# An antibody Fv against wheat MYB21

The target is the transcription factor MYB21 from Triticum; the sequence used may represent only one domain of the protein. The binder, an antibody Fv, addresses a helical face and an adjoining loop. All structures and binding effects described here are predicted by computation, and none has been measured.

Target sequence: MARMMCGRAGEPAVRKGPWTLEEDLILVGYISHHGEGSWDNLARSAGLNRNGKSCRLRWLNYLRPGLRRGSISPEEDMVIRELHSRLGNKWAEIAKHLPGRTDNEVKNYWRTRAKR

Starting design: VH: EVQLVESGPALVKPTQTLTLTCSFSGFSLSTPGIFISWIRQPPGKALEWLALIMLFGSNIYITYSSSLKTRLTISKDTSKSQVVLTMTNMDPVDTATYYCARTIVRPPPLELYLDLWGRGTLVTVSS VL: QPVLTQPPSASGTPGQRVTISCSGSSSNIGKYGVSWYQQVPGTAPKLLIYGNNKRPSGVPDRFSGSKSATSASLAISGLQSEDEADYYCAALDFSVSMSIVFGGGTKLTVL

The predicted pose of the binder on its target:
Amino acid sequence: MARMMCGRAGEPAVRKGPWTLEEDLILVGYISHHGEGSWDNLARSAGLNRNGKSCRLRWLNYLRPGLRRGSISPEEDMVIRELHSRLGNKWAEIAKHLPGRTDNEVKNYWRTRAKR
Amino acid sequence: EVQLVESGPALVKPTQTLTLTCSFSGFSLSTPGIFISWIRQPPGKALEWLALIMLFGSNIYITYSSSLKTRLTISKDTSKSQVVLTMTNMDPVDTATYYCARTIVRPPPLELYLDLWGRGTLVTVSS
Amino acid sequence: QPVLTQPPSASGTPGQRVTISCSGSSSNIGKYGVSWYQQVPGTAPKLLIYGNNKRPSGVPDRFSGSKSATSASLAISGLQSEDEADYYCAALDFSVSMSIVFGGGTKLTVL
Repeated sequence: MARMMCGRAGEPAVRKGPWTLEEDLILVGYISHHGEGSWDNLARSAGLNRNGKSCRLRWLNYLRPGLRRGSISPEEDMVIRELHSRLGNKWAEIAKHLPGRTDNEVKNYWRTRAKR
Repeated sequence: EVQLVESGPALVKPTQTLTLTCSFSGFSLSTPGIFISWIRQPPGKALEWLALIMLFGSNIYITYSSSLKTRLTISKDTSKSQVVLTMTNMDPVDTATYYCARTIVRPPPLELYLDLWGRGTLVTVSS
Repeated sequence: QPVLTQPPSASGTPGQRVTISCSGSSSNIGKYGVSWYQQVPGTAPKLLIYGNNKRPSGVPDRFSGSKSATSASLAISGLQSEDEADYYCAALDFSVSMSIVFGGGTKLTVL
């Protein structure tokens, strides 16, 4: 097809700018049938002209099911603190234990919660 | 088990608003890549796609047939497994069997296909 | 006016191979996958082919699909009396806004 596949970070051919509905459909459809895998390999196989990091961020922050909106609850705060004490700054891993939360939300919450 | 069922009035008068409900079970719109379309078919005539509702994360995206978009509204009931189609200003030419169908996105190549259909509901617009 | 063009009718005798064409454009069949639907009179349509040439579970392998450029074709080999039905192709189209477009349908008669 005419769409270039997602390249690695820093490659000159990758598209920048807002994700289109067509791109979102391709990403969601590919993941629904093949699961999350190597993000660079996923982007190439799905025919997206985006790097793997862009694909991962679009999926995790905007497209995956169960995303929540709103402030981190006291229960979520307790989970974040416990997991961070064991995992450190592995925000994606921590977010897996918080249904509906993205790694960016967890990271931003941690950074603003008194610089801890 | 997995099914879709259309419900609504069998008869409407010209100028009235038609409201149809698609009740589905055995799947969820929160599952990535699973959507709902509405399609109609006048007696003895071709299938005509009407509308598609898609859920991406917490966002709802909707697209309508360009020729009918000013008359159509589609919505989702968040507390039920239901999608509602509303069509305003009904006319005898709108007499048709109305279907809802589960719609799957599958690349490559990018495609939306309708893998499971309701049995349909006939809506007659009389004078 | 259907966006995808199909012959209005086709016919064959039991055992024959019949093909049904579907003609589109670069904005639909030329870019996107094609699906085919069978509609036995009085019933809802049933998915027959998706992804140009893939069969869902339960569809006999005598049904096959193909695509070349902006056209698609459904082939039915070993024609049987129960194949008498209406057949529709469909594809995604983004020329104006995202839509699903159907062909006008082909009525297949088994003689």

Residues are numbered sequentially along each chain, without an antibody numbering scheme. Binder residues are labelled heavy or light. Each variant is built from the incumbent, the best design so far, and compared with it.

## CDR-H3 along the target helix

With glycine in place of heavy Leu110 and alanine in place of heavy Leu112, predicted binding is far weaker. In the starting design, heavy Leu110 rests against target Leu25 and Ile26, while heavy Leu112 only grazes target Leu25. The variant has no reliable pose. Removing so much nonpolar surface probably leaves this greasy patch uncovered, though the two edits cannot be separated.

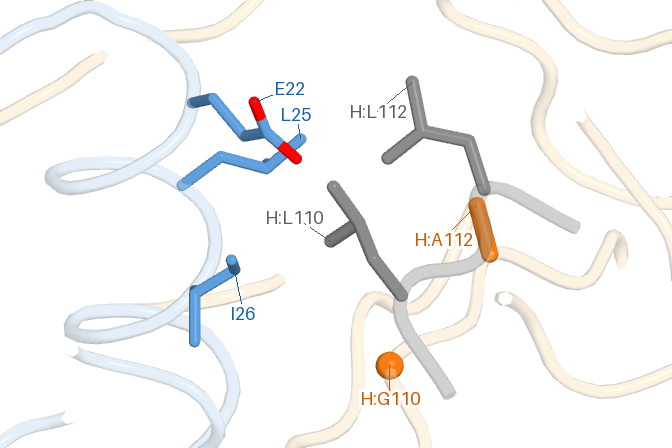
Glycine and alanine in place of heavy Leu110 and Leu112 near target Glu22, Leu25 and Ile26, with old side chains gray, new ones orange and target residues blue. The close-ups each come from a single predicted structure, whose polar contacts are dashed; the discussion ignores those that don't recur across predictions.

Serine in place of heavy Arg106, together with phenylalanine in place of heavy Leu110, leaves predicted binding about the same. Phenylalanine covers target Leu25 and Ile26 as leucine does. Serine gives up arginine's hydrogen bond and packing with target His33, while heavy Pro107 shifts from target Ile26 and Gly29 toward His33 and His34. The patch apparently accepts an aromatic ring. The starting design remains the incumbent.

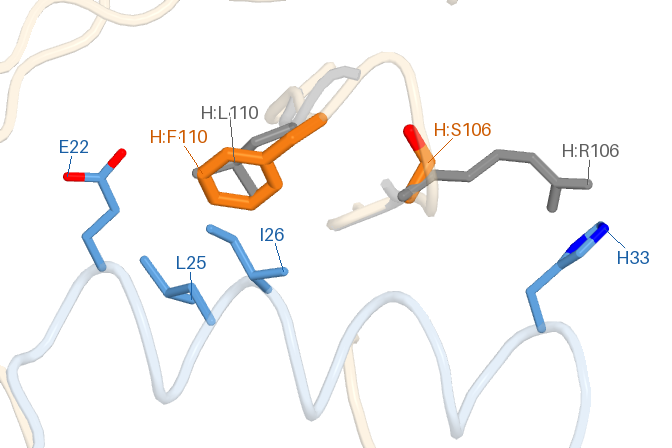
Phenylalanine in place of heavy Leu110 and serine in place of heavy Arg106, with target Glu22, Leu25, Ile26 and His33.

## CDR-H2 and CDR-H3 across helix and loop

Predicted binding changes little with isoleucine in place of heavy Gly57 and serine in place of heavy Val105. The backbone hydrogen bond at heavy 57 moves from target Leu63 to Arg64, and isoleucine lies against target Tyr62 and Arg64. Serine trades valine's contacts with target Leu25, Gly29 and His33 for a hydrogen bond to the Leu25 backbone. Heavy Phe56 also loses target Leu21 and Leu25, so gains and losses may cancel. Neither edit is kept.

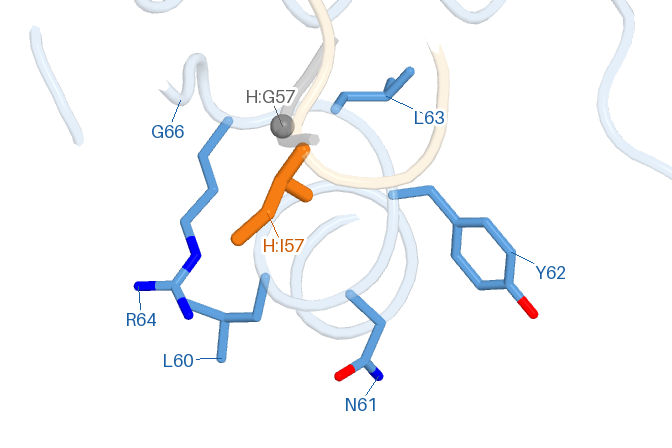
Isoleucine in place of heavy Gly57 near target Tyr62, Leu63 and Arg64, with the old binder superimposed on the new pose.

A variant carrying tyrosine in place of heavy Phe56 and aspartate in place of heavy Gly57 also shows similar predicted binding. Phenylalanine reaches target Leu21, Leu25, Val28 and Leu63, whereas tyrosine retains only Leu63. Aspartate skims the target loop and loses the backbone hydrogen bond. New packing, including heavy Val105 against target Val28, may compensate. The incumbent stands.

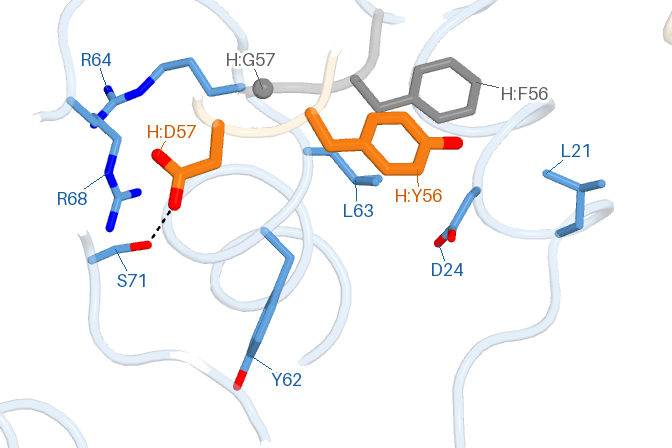
Tyrosine and aspartate in place of heavy Phe56 and Gly57, with target residues including Leu21, Tyr62, Leu63 and Arg64.

Alanine in place of heavy Val105 and glutamine in place of heavy Pro107 make predicted binding weaker. Glutamine preserves proline's packing with target Ile26, Gly29 and Tyr30 and adds a hydrogen bond to the target Ala46 backbone. Alanine, however, loses valine's hold on the helix, without the replacement hydrogen bond that serine offers. That loss may contribute, as may the burial of a polar glutamine. The pair is discarded.

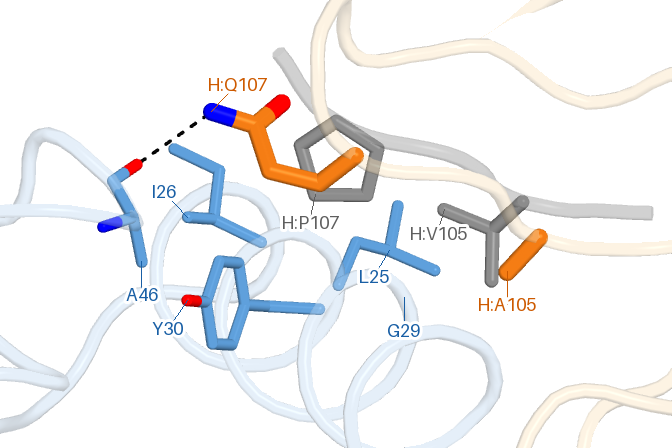
Glutamine in place of heavy Pro107 and alanine in place of heavy Val105, with target Leu25, Ile26, Gly29, Tyr30 and Ala46.

When aspartate in place of heavy Gly57 is paired with lysine in place of heavy Arg106, predicted binding is essentially unchanged. This time aspartate keeps the backbone bond to target Leu63 and forms a salt bridge with target Arg69. Lysine stays against target His33 but makes no hydrogen bond. Heavy Ser58 loses its bond to target Arg69, and heavy Phe56 loses some packing, which may offset the new charge pair. The incumbent is retained.

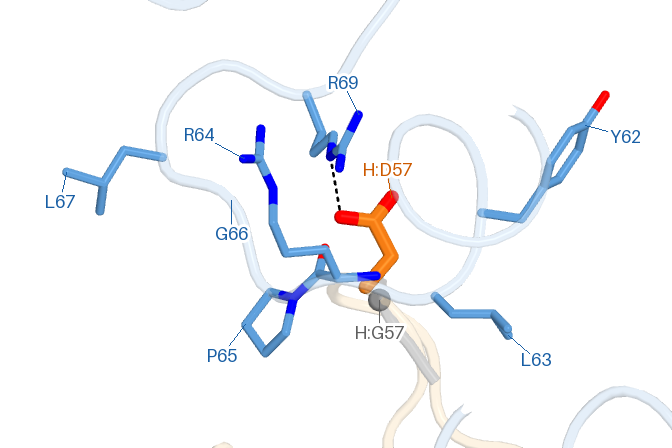
Aspartate in place of heavy Gly57 beside target Tyr62 through Leu67 and Arg69.

Histidine in place of heavy Phe56, with leucine in place of heavy Pro107, gives much weaker predicted binding. Both original residues sit against the target helix, and the variant yields no trustworthy pose. Histidine may be too polar for the leucine-rich surface, or leucine too bulky near target Gly29; either could be responsible.

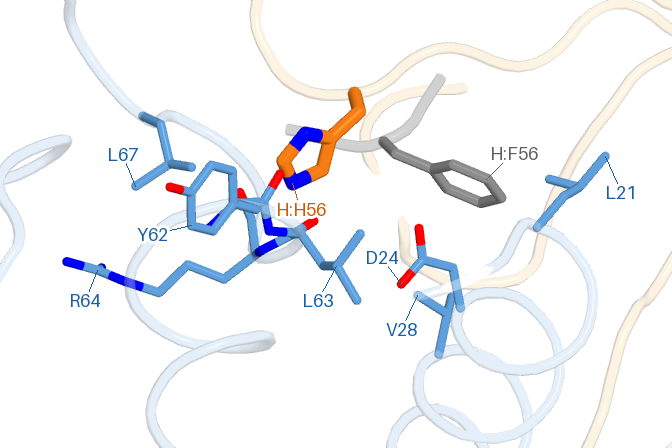
Histidine in place of heavy Phe56 near target Leu21, Val28 and Leu63, with the variant superimposed on the earlier design's pose.

For arginine in place of heavy Gly33 and leucine in place of heavy Gly57, predicted binding is far weaker. Heavy Gly33 originally lies just within reach of target Val28 and Ser32, and heavy Gly57 bonds to the target Leu63 backbone. No dependable pose emerges. Because heavy 57 accommodates isoleucine and aspartate in other variants, crowding by arginine is the likelier explanation, although it is not tested alone.

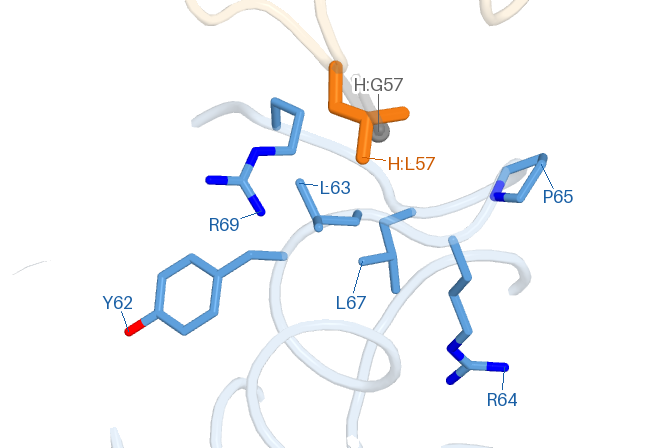
Leucine in place of heavy Gly57, with target Tyr62, Leu63, Arg64, Pro65, Leu67 and Arg69.

With serine in place of heavy Arg106 and alanine in place of heavy Pro107, predicted binding is stronger. Serine again relinquishes the hydrogen bond to target His33. Alanine keeps target Ile26 but releases Gly29 and Tyr30, and heavy Val105 gains target Val28. Smaller side chains may let the loop settle more closely on the helix. The same serine appears earlier without a gain, which hints at a role for alanine but does not isolate it. This variant becomes the incumbent.

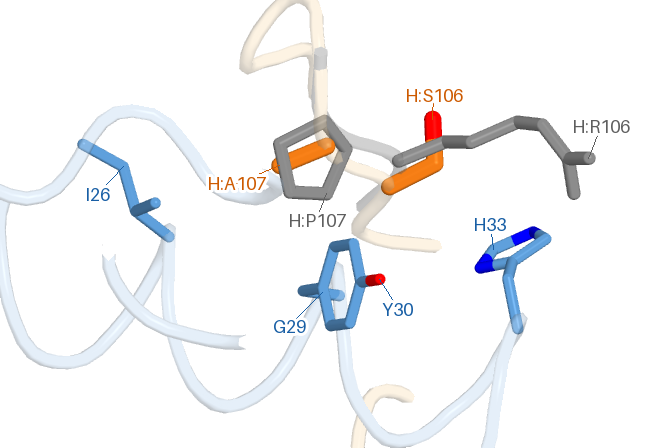
Alanine and serine in place of heavy Pro107 and Arg106, with target Ile26, Gly29, Tyr30 and His33.

## Heavy and light loops around target Leu21 and Leu25

Valine in place of heavy Ser30 and tyrosine in place of light Met98 have no clear effect on predicted binding. Valine, like serine, only brushes target Pro65. Tyrosine keeps methionine's contact with target Leu21 but loses Leu25, while heavy Ser58 gains target Arg69 and heavy Leu110 gains target Glu22. These exchanges seem to balance, and neither edit is adopted.

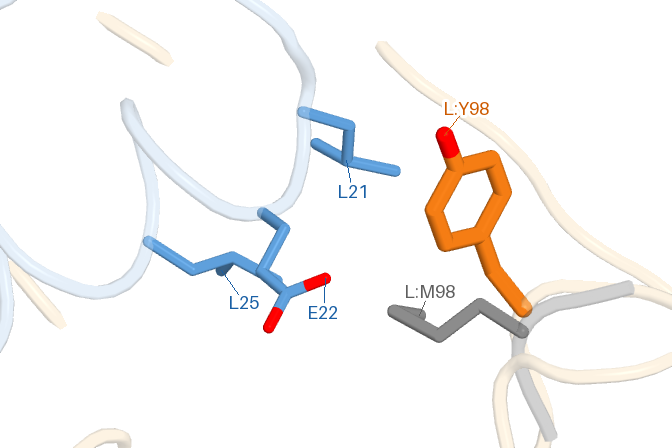
Tyrosine in place of light Met98, with target Leu21, Glu22 and Leu25.

Predicted binding becomes much weaker with glutamine in place of heavy Ser58 and glutamine in place of heavy Leu110. In the incumbent, heavy Ser58 makes only glancing contact with target Tyr62, Arg68 and Arg69, while heavy Leu110 covers target Leu25 and Ile26. The variant cannot be placed with confidence. A polar amide plausibly suits that hydrophobic patch poorly, though the edit at heavy 58 may share the blame.

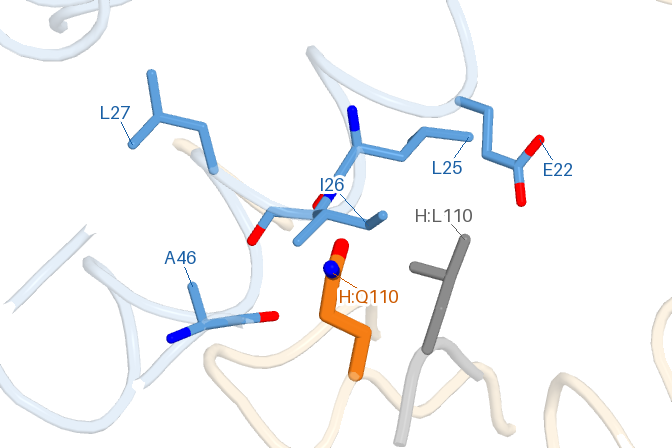
Glutamine in place of heavy Leu110 near target Glu22, Leu25 and Ile26, with the variant superimposed on the earlier design's pose.

Isoleucine in place of heavy Leu110, combined with tyrosine in place of light Phe94, weakens predicted binding. Isoleucine contacts target Glu22 and Ile26 but no longer Leu25. Tyrosine loses phenylalanine's packing with target Glu22, and heavy Val105 slips off target Val28. Branching close to the backbone may prevent isoleucine from covering the patch, but the light-chain edit could matter as well. The incumbent stays.

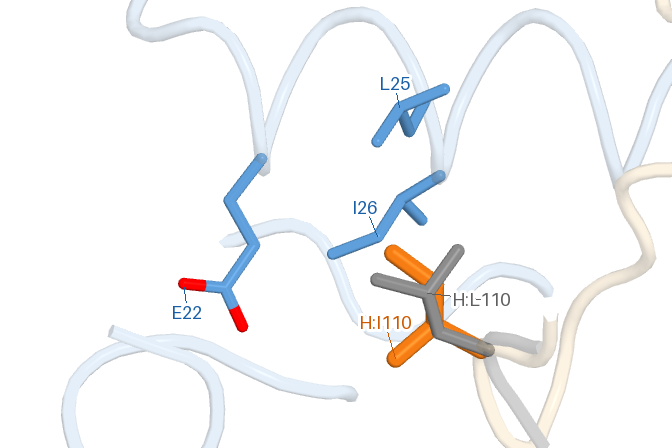
Isoleucine in place of heavy Leu110, with target Glu22, Leu25 and Ile26.

Threonine in place of heavy Tyr61 and methionine in place of heavy Leu110 leave predicted binding comparable. The shorter threonine scarcely reaches target Leu21, which tyrosine lies against, and light Met98 loses target Leu25. Methionine at heavy 110 covers both target Leu25 and Ile26, suggesting that this coverage matters more than the exact side chain. The edits are not carried forward.

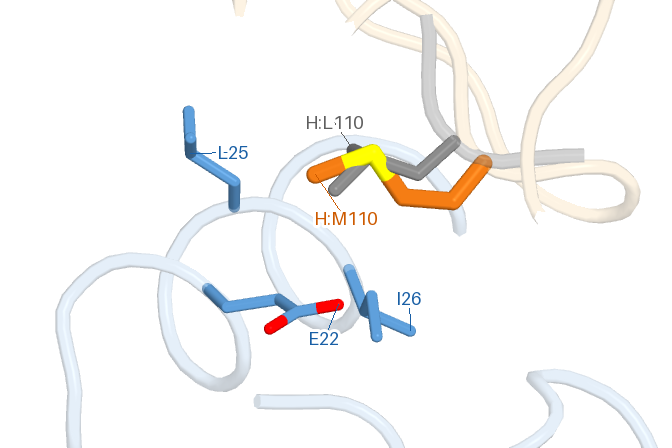
Methionine in place of heavy Leu110, with target Glu22, Leu25 and Ile26.

## CDR-H2 and its flanking loops

With valine in place of heavy Asn59 and aspartate in place of heavy Tyr113, predicted binding stays about level. Asparagine is only near target Arg69, whereas valine nestles against target Tyr62 and Leu63, and neighboring residues gain hydrogen bonds to target Tyr62 and Arg69. Aspartate loses tyrosine's marginal contact with target His33, and light Met98 loses target Leu25. The contacts do not explain why the additions bring no gain. The incumbent is unchanged.

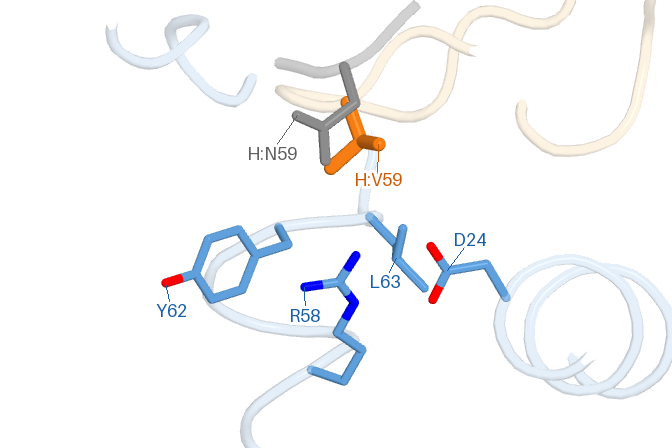
Valine in place of heavy Asn59 near target Asp24, Arg58, Tyr62 and Leu63, with the old binder superimposed on the new pose.

Glycine in place of heavy Pro32 and methionine in place of heavy Phe56 produce stronger predicted binding. Glycine gives up proline's packing with target Trp59 and Pro65. Methionine keeps target Leu25 and Val28 but releases Leu21 and Leu63, while heavy Ser58 gains target Arg69. These mostly reduced contacts do not account for the result; more flexible residues might relieve strain, but neither edit can be credited alone. Both are kept.

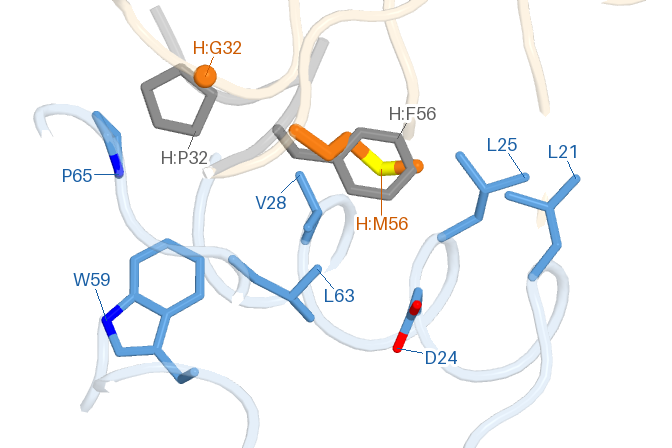
Methionine in place of heavy Phe56 and glycine in place of heavy Pro32, with target residues including Leu25, Val28, Trp59 and Pro65.

## The interface as a whole

This last variant is the best overall, with stronger predicted binding than the starting design and a moderately confident modelled interface. It differs from the start by heavy Gly32, Met56, Ser106 and Ala107.

Final design: VH: EVQLVESGPALVKPTQTLTLTCSFSGFSLSTGGIFISWIRQPPGKALEWLALIMLMGSNIYITYSSSLKTRLTISKDTSKSQVVLTMTNMDPVDTATYYCARTIVSAPPLELYLDLWGRGTLVTVSS VL: QPVLTQPPSASGTPGQRVTISCSGSSSNIGKYGVSWYQQVPGTAPKLLIYGNNKRPSGVPDRFSGSKSATSASLAISGLQSEDEADYYCAALDFSVSMSIVFGGGTKLTVL

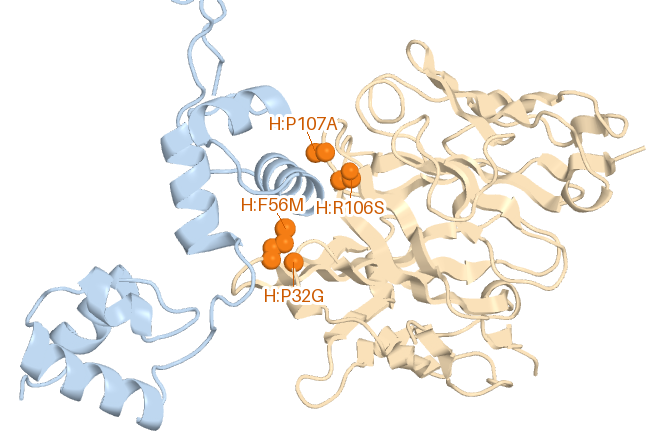
The final complex, with the target pale blue, the binder pale orange and side chains that differ from the start as orange spheres.

The predictions favor nonpolar coverage of target Leu21, Leu25, Ile26 and Val28. Target Leu25 is the hub, surrounded by heavy Phe35, Met54, Met56, Val105 and Leu110 and light Met98. Heavy 110 appears to need a hydrophobic side chain spanning target Leu25 and Ile26, such as leucine, methionine or phenylalanine. The best combination has methionine at heavy 56, valine at heavy 105 and small residues at heavy 32, 106 and 107.

At the edges, light Lys31, Tyr32 and Phe94 meet target Glu22 through a salt bridge, a hydrogen bond and packing, while heavy Gly57 and Ser58 use their backbones to engage target Leu63 and Arg69. The side-chain hydrogen bond to target His33 seems dispensable, and extra contacts with the target loop do not reliably help.

Bearing in mind that every edit is tested in a pair, the predictions argue against glycine, glutamine or isoleucine at heavy 110, histidine at heavy 56, arginine at heavy 33, alanine at heavy 105, and longer side chains at heavy 107.